Antibody Fv design against a TfoX N-terminal domain-containing protein

Target, a TfoX N-terminal domain-containing protein from Actinomycetota (residues unprefixed): MAVAASGKGGLMVRVPPEDTAKLLDRAHVSPMVMGGRETRGWLRIDAEGVKTKRQLESWVSRGAGYARSLPPK

Starting Fv (heavy chain H:, light chain L:, each numbered sequentially): VH: QVQLVQSGAEVKKPGASVKVSCKASGYTFTDHNIHWVRQAPGQGLEWMGTIVPLIDIANYAQKFQGRVSMTRDTSTSTVYMELSSLRYEDTAVYYCARIYNPFGYYDDYSEEEKQDYWGQGTLVTVSS VL: QSVLTQPASVSGSPGQSITISCTGTSSDAGGFDLVSWYQQHPGKAPKLMIYENTKRPSGVSSRFSGSKSGNTASLTISGLQAEDEADYYCFSLDDDFDLVFGGGTKLTVL

Here is the predicted structure of the unmutated complex.
């Protein structure tokens, strides 16, 4: 999975784990938290961070691009 | 009240395609993912993919990559699953579902949001 | 094939408690971290009984309880009743956040 709705108009996006620190510096970006624990390689983008078409398409392209670069299971 | 209503049963020949619809009502259509799950007779549940209506993007199970397509129409709050190159083993009941927060993202969910909603299922029979 | 392993069948007598196991592999990527349980009667859609390992949705009997320790999740049904006879599936995510169901367990009430 590469991108999904995370509720309340936001998205969760899969990213290279090594990019996490720099992407978390952006507004409206937080770690994806699963069961009270941060999930490595996933970010939560709130509704304000994806309210424009350009922002939305940028995040979608990032998630889809990374997922396609991974080896098949 | 959240409701997912699916299109009726289909009979198809091997090699054909089938398109199943799932009309959502009672909630903000773009706030939730919709999952497609099938169940062959006497078999278990099998995830096929997830459509994200907000962005019209689907995530497919590797098994179905290349012959499944999931789309949505926000004006009718409807999602579609199309399976091509049908085989006898594709005979199954196909469900659409809004599954409660399988990703575990913490938010202030209402009790209504802390529920699963499943369509009634659509039987697709592949027969010559 | 499912990567979540369940026994094919379990049985119990009315009034007893039974436990259904689900074995997966937990990881730092989030795979097999949160487990849900579904009940399915013949001809019906699955019904969510447990989510986030231990929580019950509104309207689910407290006779159903969930737990998870390491790589094993468990569904326990106390005070077994005839209507509990159904198929039960554990459910979680793999490390790619793809959805995964266990193979299912047929519960028979004798």
């Amino acid at each position: 999975m590469a991108v999904a709705a995370s509720g309340k108009g936001g998205l969760m996006v899969r990213v290279p784990p090594e990019d996490t620190a720099k992407l978390l510096d952006r507004a409206h970006v937080s770690p994806m938290v699963m069961g009270g624990r941060e999930t490595r390689g996933w970010l939560r983008i709130d509704a304000e961070g994806v309210k424009t078409k350009r922002q939305l398409e940028s995040w979608v392209s990032r998630g889809a691009g990374y997922a396609r670069s991974l080896p098949p299971k | 009240q959240v409701q997912l209503v699916q299109s009726g049963a289909e009979v198809k020949k091997p090699g054909a395609s089938v398109k199943v619809s799932c009309k959502a009502s009672g909630y903000t259509f773009t706030d939730h993912n919709i999952h497609w799950v099938r169940q062959a007779p006497g078999q278990g549940l099998e995830w096929m993919g997830t459509i994200v209506p907000l962005i019209d993007i689907a995530n497919y199970a590797q098994k179905f990559q290349g012959r499944v397509s999931m789309t949505r129409d926000t004006s009718t709050s409807t999602v579609y699953m199309e399976l091509s190159s049908l085989r006898y083993e594709d005979t199954a009941v196909y469900y659409c579902a809004r599954i409660y927060n399988p990703f575990g993202y913490y938010d202030d969910y209402s009790e209504e949001e802390k529920q699963d909603y499943w369509g009634q299922g659509t039987l697709v029979t592949v027969s010559s | 094939q499912s990567v979540l392993t369940q026994p094919a069948s379990v049985s119990g007598s009315p009034g007893q408690s039974i436990t259904i196991s689900c074995t997966g592999t937990s990881s730092d990527a989030g795979g097999f971290d949160l487990v849900s349980w579904y009940q399915q009667h013949p001809g019906k859609a699955p019904k969510l009984m447990i989510y986030e390992n231990t929580k019950r949705p509104s309207g689910v009997s407290s006779r159903f309880s969930g737990s998870k320790s390491g790589n094993t999740a468990s569904l326990t049904i106390s005070g077994l009743q005839a209507e509990d006879e159904a198929d039960y599936y554990c459910f979680s995510l793999d490390d790619d956040f793809d959805l995964v169901f266990g193979g299912g367990t047929k519960l028979t009430v004798l």

All structures and binding outcomes here were computed, not measured.

Trial 1. H:N33I/H:I55W was evaluated and predicted to bind more weakly than the starting design. H:N33 had hydrogen-bonded to the A5 backbone, and H:I55 had rested on the hydrophobic patch of V3, L11, L56 and V60. The variant could not be placed reliably. Isoleucine's side chain cannot form that hydrogen bond, and tryptophan may have crowded the patch, so either edit could have been responsible.

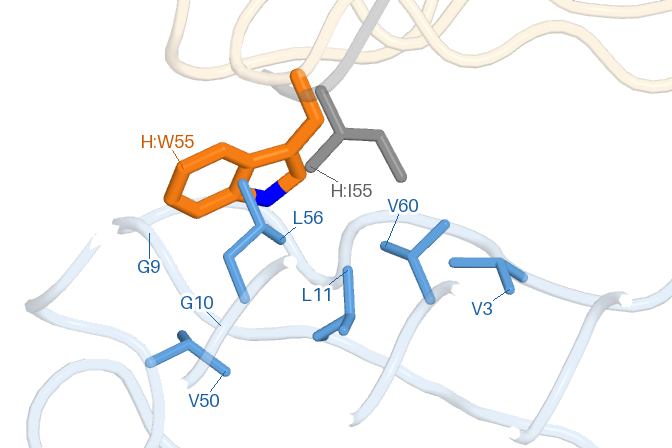
H:I55W near V3, L11, L56 and V60, with the old side chain gray, the new one orange and target residues blue. In every panel, a dashed line is a polar contact in that particular model; the text follows the consensus of the predictions, so the two can differ.

Trial 2. The H:L54E/H:I55L variant bound the target far worse in prediction, and the starting design stood. In CDR-H2, H:L54 had lain against G9 and L11, beside the patch under H:I55. No dependable pose emerged. A charge against a nonpolar surface was a plausible cost, although the altered branching at H:55 could also have mattered.

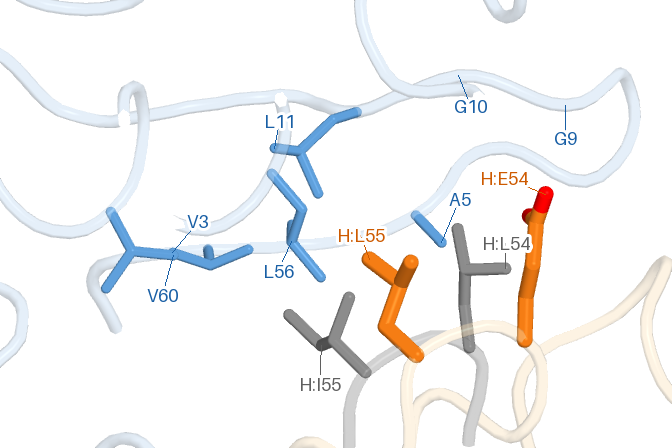
H:L54E/H:I55L with target residues V3, G9, L11, L56 and V60.

Trial 3. In mutant H:N33D/H:I55A, predicted binding was greatly enhanced, and it became the running best. H:D33 kept the hydrogen bond to the A5 backbone and added contact with A4. H:A55 only grazed the hydrophobic patch, while H:I57 reached V3 and H:Y105 bonded to the A5 backbone. Some packing was lost elsewhere, including H:V52 on A5. A smaller residue at H:55 may have let the loops settle better, but the edits were not separated.

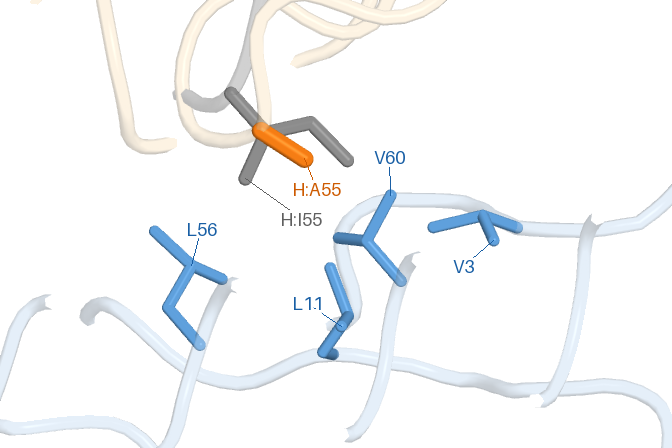
H:I55A with target residues V3, L11, L56 and V60.

Trial 4. The H:H32Y/L:D96P change hurt predicted binding and was dropped. In CDR-L3, L:D96 had formed salt bridges with R14 and K73 and a backbone hydrogen bond with M1. Proline, which has neither a charge nor a backbone NH, only brushed these residues. H:32 stayed marginal to the interface with either side chain, making the light-chain edit the likelier cause.

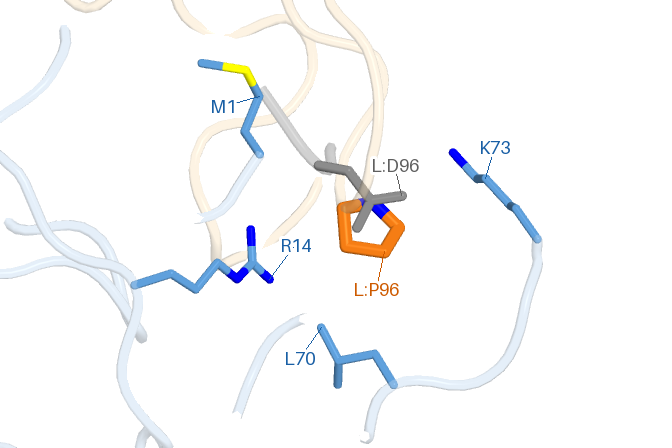
L:D96P with target residues M1, R14, L70 and K73.

Trial 5. On evaluation, L:L34Y/L:D94W was predicted to bind far more weakly than the running best. L:L34 had contacted M34 and G35 in a target loop, and L:D94 had paired with K73. The variant's placement was uncertain, so its contacts were unknown. Removing the charge pair, adding aromatic bulk, or both could have caused the loss.

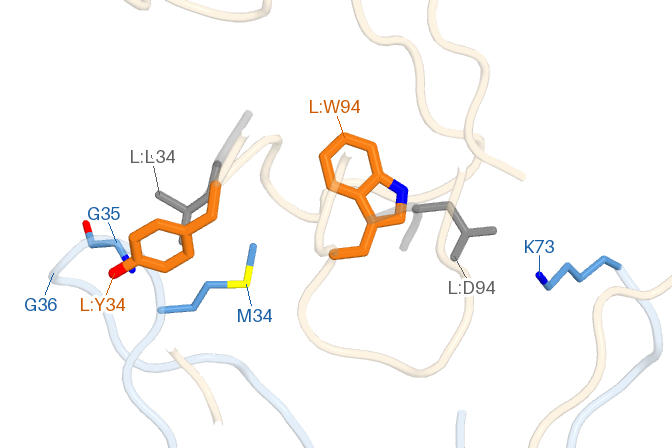
L:L34Y/L:D94W laid onto the earlier design's pose, with target residues M34, G35, G36 and K73.

Trial 6. The H:I57T/H:E113D variant was modelled as binding much worse and was set aside. Threonine at H:57 still met V3 and V60, though it offers less nonpolar surface than isoleucine. The salt bridge from H:E113 to K8 disappeared, perhaps because aspartate is shorter. H:D31 also lost its packing against K8, and H:Y105 its bond to A5. Either edit could have contributed.

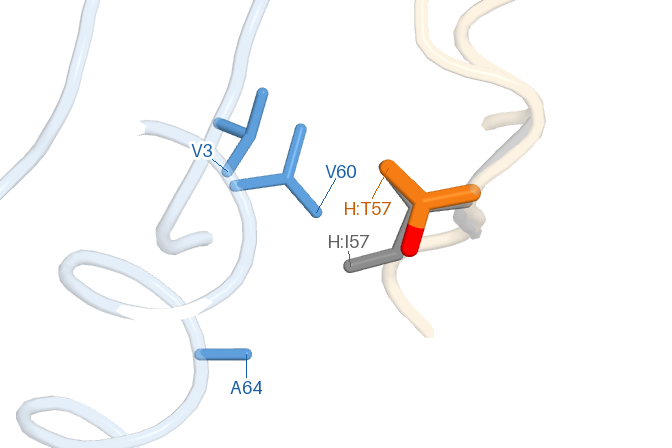
H:I57T with target residues V3, V60 and A64.

Trial 7. In mutant H:D33N/H:D107Y/H:E111D, predicted binding was roughly preserved, and the running best stayed. Asparagine at H:33 made the same contacts with A4 and A5 as aspartate. H:Y107 gave up a salt bridge to R44, and H:111 had no lasting contact in either form. Tolerance of the H:33 reversal suggested that H:I55A had driven the gain in trial 3, although the accompanying edits left this unproven.

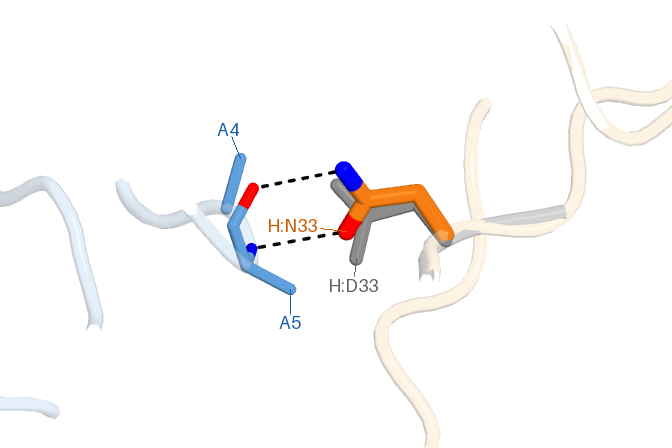
H:D33N with target residues A4 and A5.

Trial 8. The H:A55Q/H:F103W change hurt predicted binding severely. H:A55 had sat lightly over the hydrophobic patch, while H:F103 in CDR-H3 had nestled among M1, A4, M12 and M32. No trustworthy pose was obtained. Glutamine may have been too long and polar for the patch, and tryptophan too large for the space that phenylalanine filled.

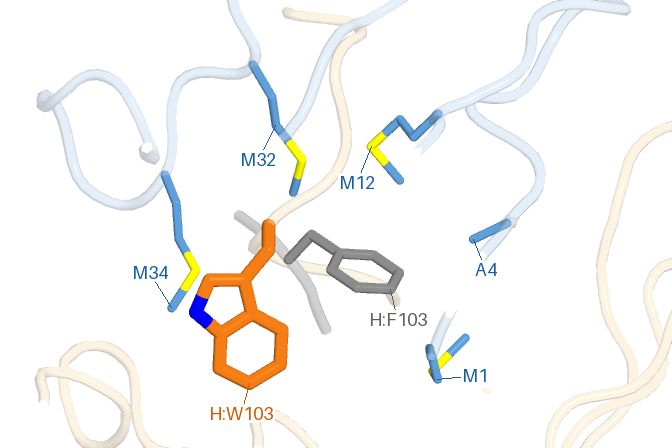
H:F103W laid onto the earlier design's pose, with target residues M1, A4, M12, M32 and M34.

Trial 9. H:G104R/L:D33Y was evaluated and predicted to bind more strongly than the running best, which it replaced. L:D33 had touched M34 and formed a salt bridge with R37. Tyrosine lay against both and hydrogen-bonded to the G35 backbone, a mixed role suited to a ring bearing a hydroxyl. H:R104 only skimmed V33, but nearby H:N101 gained a bond to the A5 backbone and H:P102 met M34, so either edit may have helped.

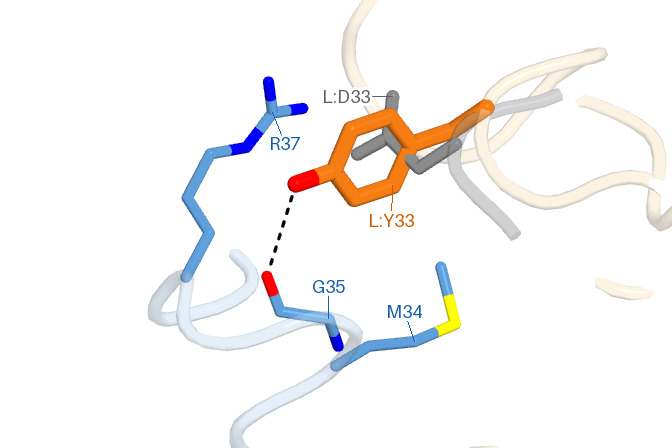
L:D33Y with target residues M34, G35 and R37.

Trial 10. The H:V52F/H:P102M variant bound worse in prediction and was not kept. H:V52 had contacted V3 and A4, and phenylalanine extended this to A5 and L11. Methionine at H:102 met M34 as proline had. Packing increased elsewhere too, so the contacts did not explain the decline.

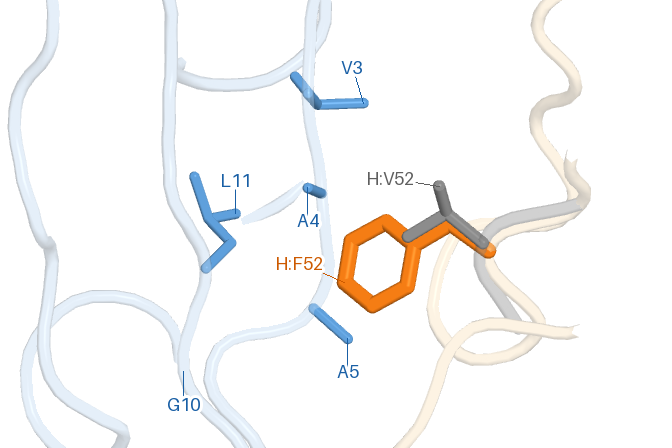
H:V52F with target residues V3, A4, A5 and L11.

Trial 11. Mutant L:Y33D/L:L34V left computed binding about the same and was not adopted. Aspartate traded the tyrosine's contacts for the earlier salt bridge with R37, and valine held M34 but no longer reached G35. This target loop appeared to accept either packing or charge pairing from L:33. The result also cautioned against crediting tyrosine alone for trial 9.

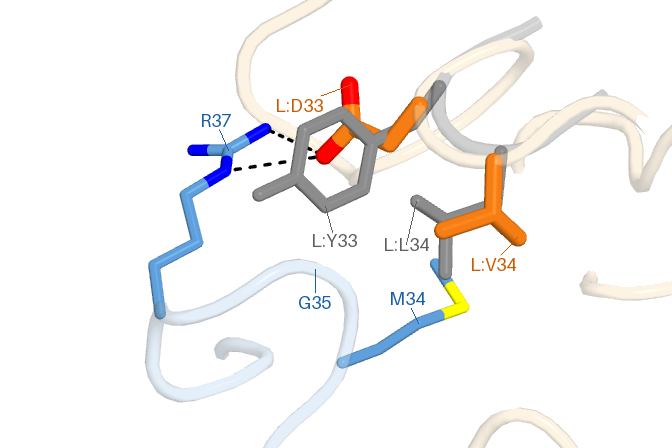
L:Y33D/L:L34V with target residues M34, G35 and R37.

Trial 12. The H:D31W/H:Y105P/L:F97M change helped predicted binding, and all three edits were carried forward. H:W31 stayed against K8 but lost the aspartate's hydrogen bonds to the K8 and G9 backbone. H:P105 met R44 as tyrosine had. L:M97 retained M1, M34 and W42 while releasing M32 and T39. These contacts did not account for the gain; a stiffer CDR-H3 or an easier fit for flexible methionine remained conjecture.

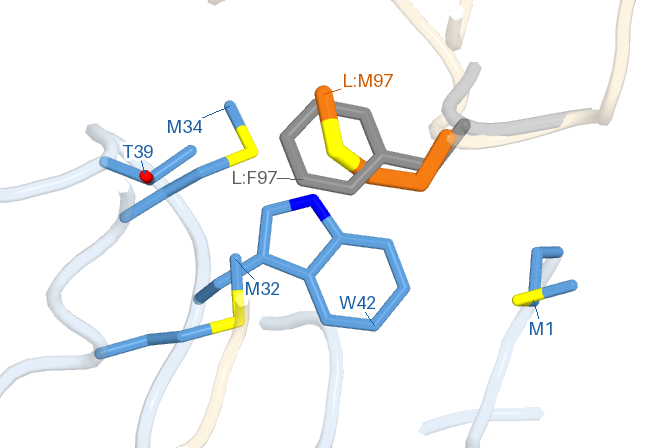
L:F97M with target residues M1, M32, M34, T39 and W42.

Trial 13. When evaluated, H:L54I/H:P105D was predicted to bind about as strongly as the running best, which was retained. Isoleucine kept the leucine's contact with G9. Aspartate at H:105 exchanged packing against R44 for contact and hydrogen bonds with S6. Such bonds compete with water, which may explain why they brought no evident advantage.

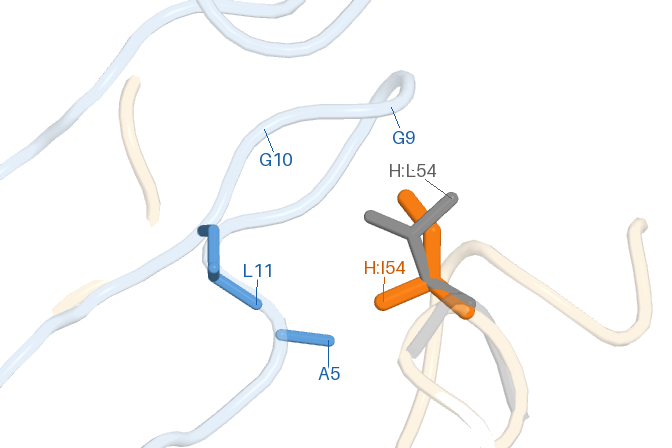
H:L54I with target residues A5, G9, G10 and L11.

Trial 14. The H:T50R/L:L99V variant was computed to bind far worse. Arginine kept the threonine's contact with M1 and bonded to the V3 backbone, while L:99 lost its faint contact with M1. Elsewhere, H:D33 no longer packed against A4 and A5, nor H:L54 against G9. The long, charged arginine may have displaced the target's N-terminal segment, at a cost its new bond could not repay.

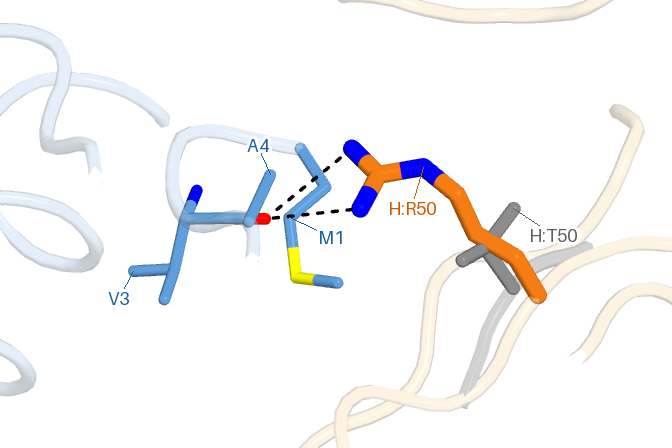
H:T50R with target residues M1, V3 and A4.

Trial 15. In mutant H:L54I/L:L34I, predicted binding was essentially preserved, and neither edit was kept. H:I54 again took over the contact with G9, and L:I34 held M34 while losing G35. Together with trials 11 and 13, this suggested that both positions tolerated modest changes in aliphatic shape.

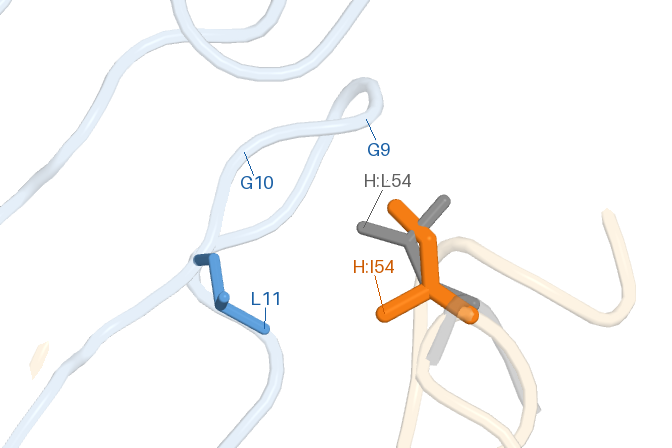
H:L54I with target residues G9, G10 and L11.

Trial 16. The H:V52W/H:F103P change hurt modelled binding badly. The Fv adopted a different pose. H:52 left V3 and A4 for M12, M32, M34 and W42, largely the surface H:F103 had covered, while H:P103 lay against V33, G36 and R37. Removing one aromatic anchor and introducing another may have driven this less favorable arrangement.

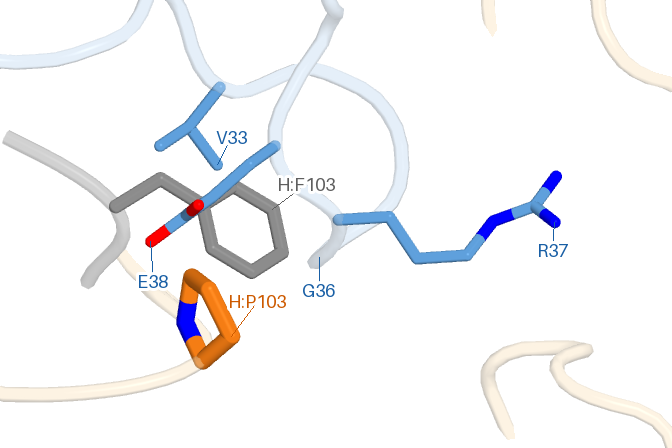
H:F103P with target residues V33, G36, R37 and E38, the old binder laid onto the new pose.

The best design overall came from trial 12 and was predicted to bind far better than the start. It carried H:D31W/H:N33D/H:I55A/H:G104R/H:Y105P/L:D33Y/L:F97M, and its interface was modelled with confidence.

Final sequence: VH: QVQLVQSGAEVKKPGASVKVSCKASGYTFTWHDIHWVRQAPGQGLEWMGTIVPLADIANYAQKFQGRVSMTRDTSTSTVYMELSSLRYEDTAVYYCARIYNPFRPYDDYSEEEKQDYWGQGTLVTVSS VL: QSVLTQPASVSGSPGQSITISCTGTSSDAGGFYLVSWYQQHPGKAPKLMIYENTKRPSGVSSRFSGSKSGNTASLTISGLQAEDEADYYCFSLDDDMDLVFGGGTKLTVL

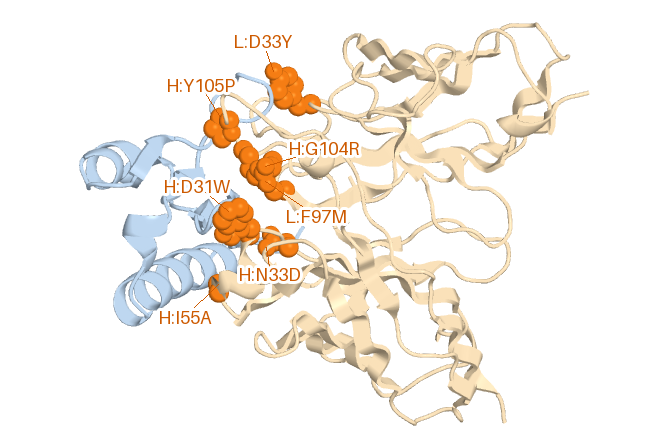
The whole final complex, with the target pale blue, the binder pale orange and side chains that differ from the start as orange spheres.

The predictions favored a binder that held the target's N-terminal segment without crowding it. Short polar side chains at H:33, H:59 and H:101 bonded to the backbone of A2, V3 and A5, with aspartate or asparagine serving at H:33. Around them, the preferred residues were compact: threonine at H:50, valine at H:52 and alanine at H:55. Leucine or isoleucine suited H:54, and the best design retained H:I57 and H:E113, whose joint replacement fared poorly.

The methionine-rich surface of M12, M32 and M34 was best met by nonpolar packing from H:F103, H:P102, L:M97 and an aliphatic residue at L:34, with tyrosine or aspartate at L:33 facing R37. The acidic cluster of L:D94, L:D96 and L:D98 complemented K73, with L:D96 also pairing with R14, while H:W31 and H:Y106 lay against K8.

The predictions disfavored variants that put bulk at H:50, H:52 or H:55, placed a charge at H:54, replaced H:F103, or removed the acids at L:94 or L:96. Each warning rests on combined edits and is therefore an inference. Added contacts alone were a poor guide to predicted binding against this target.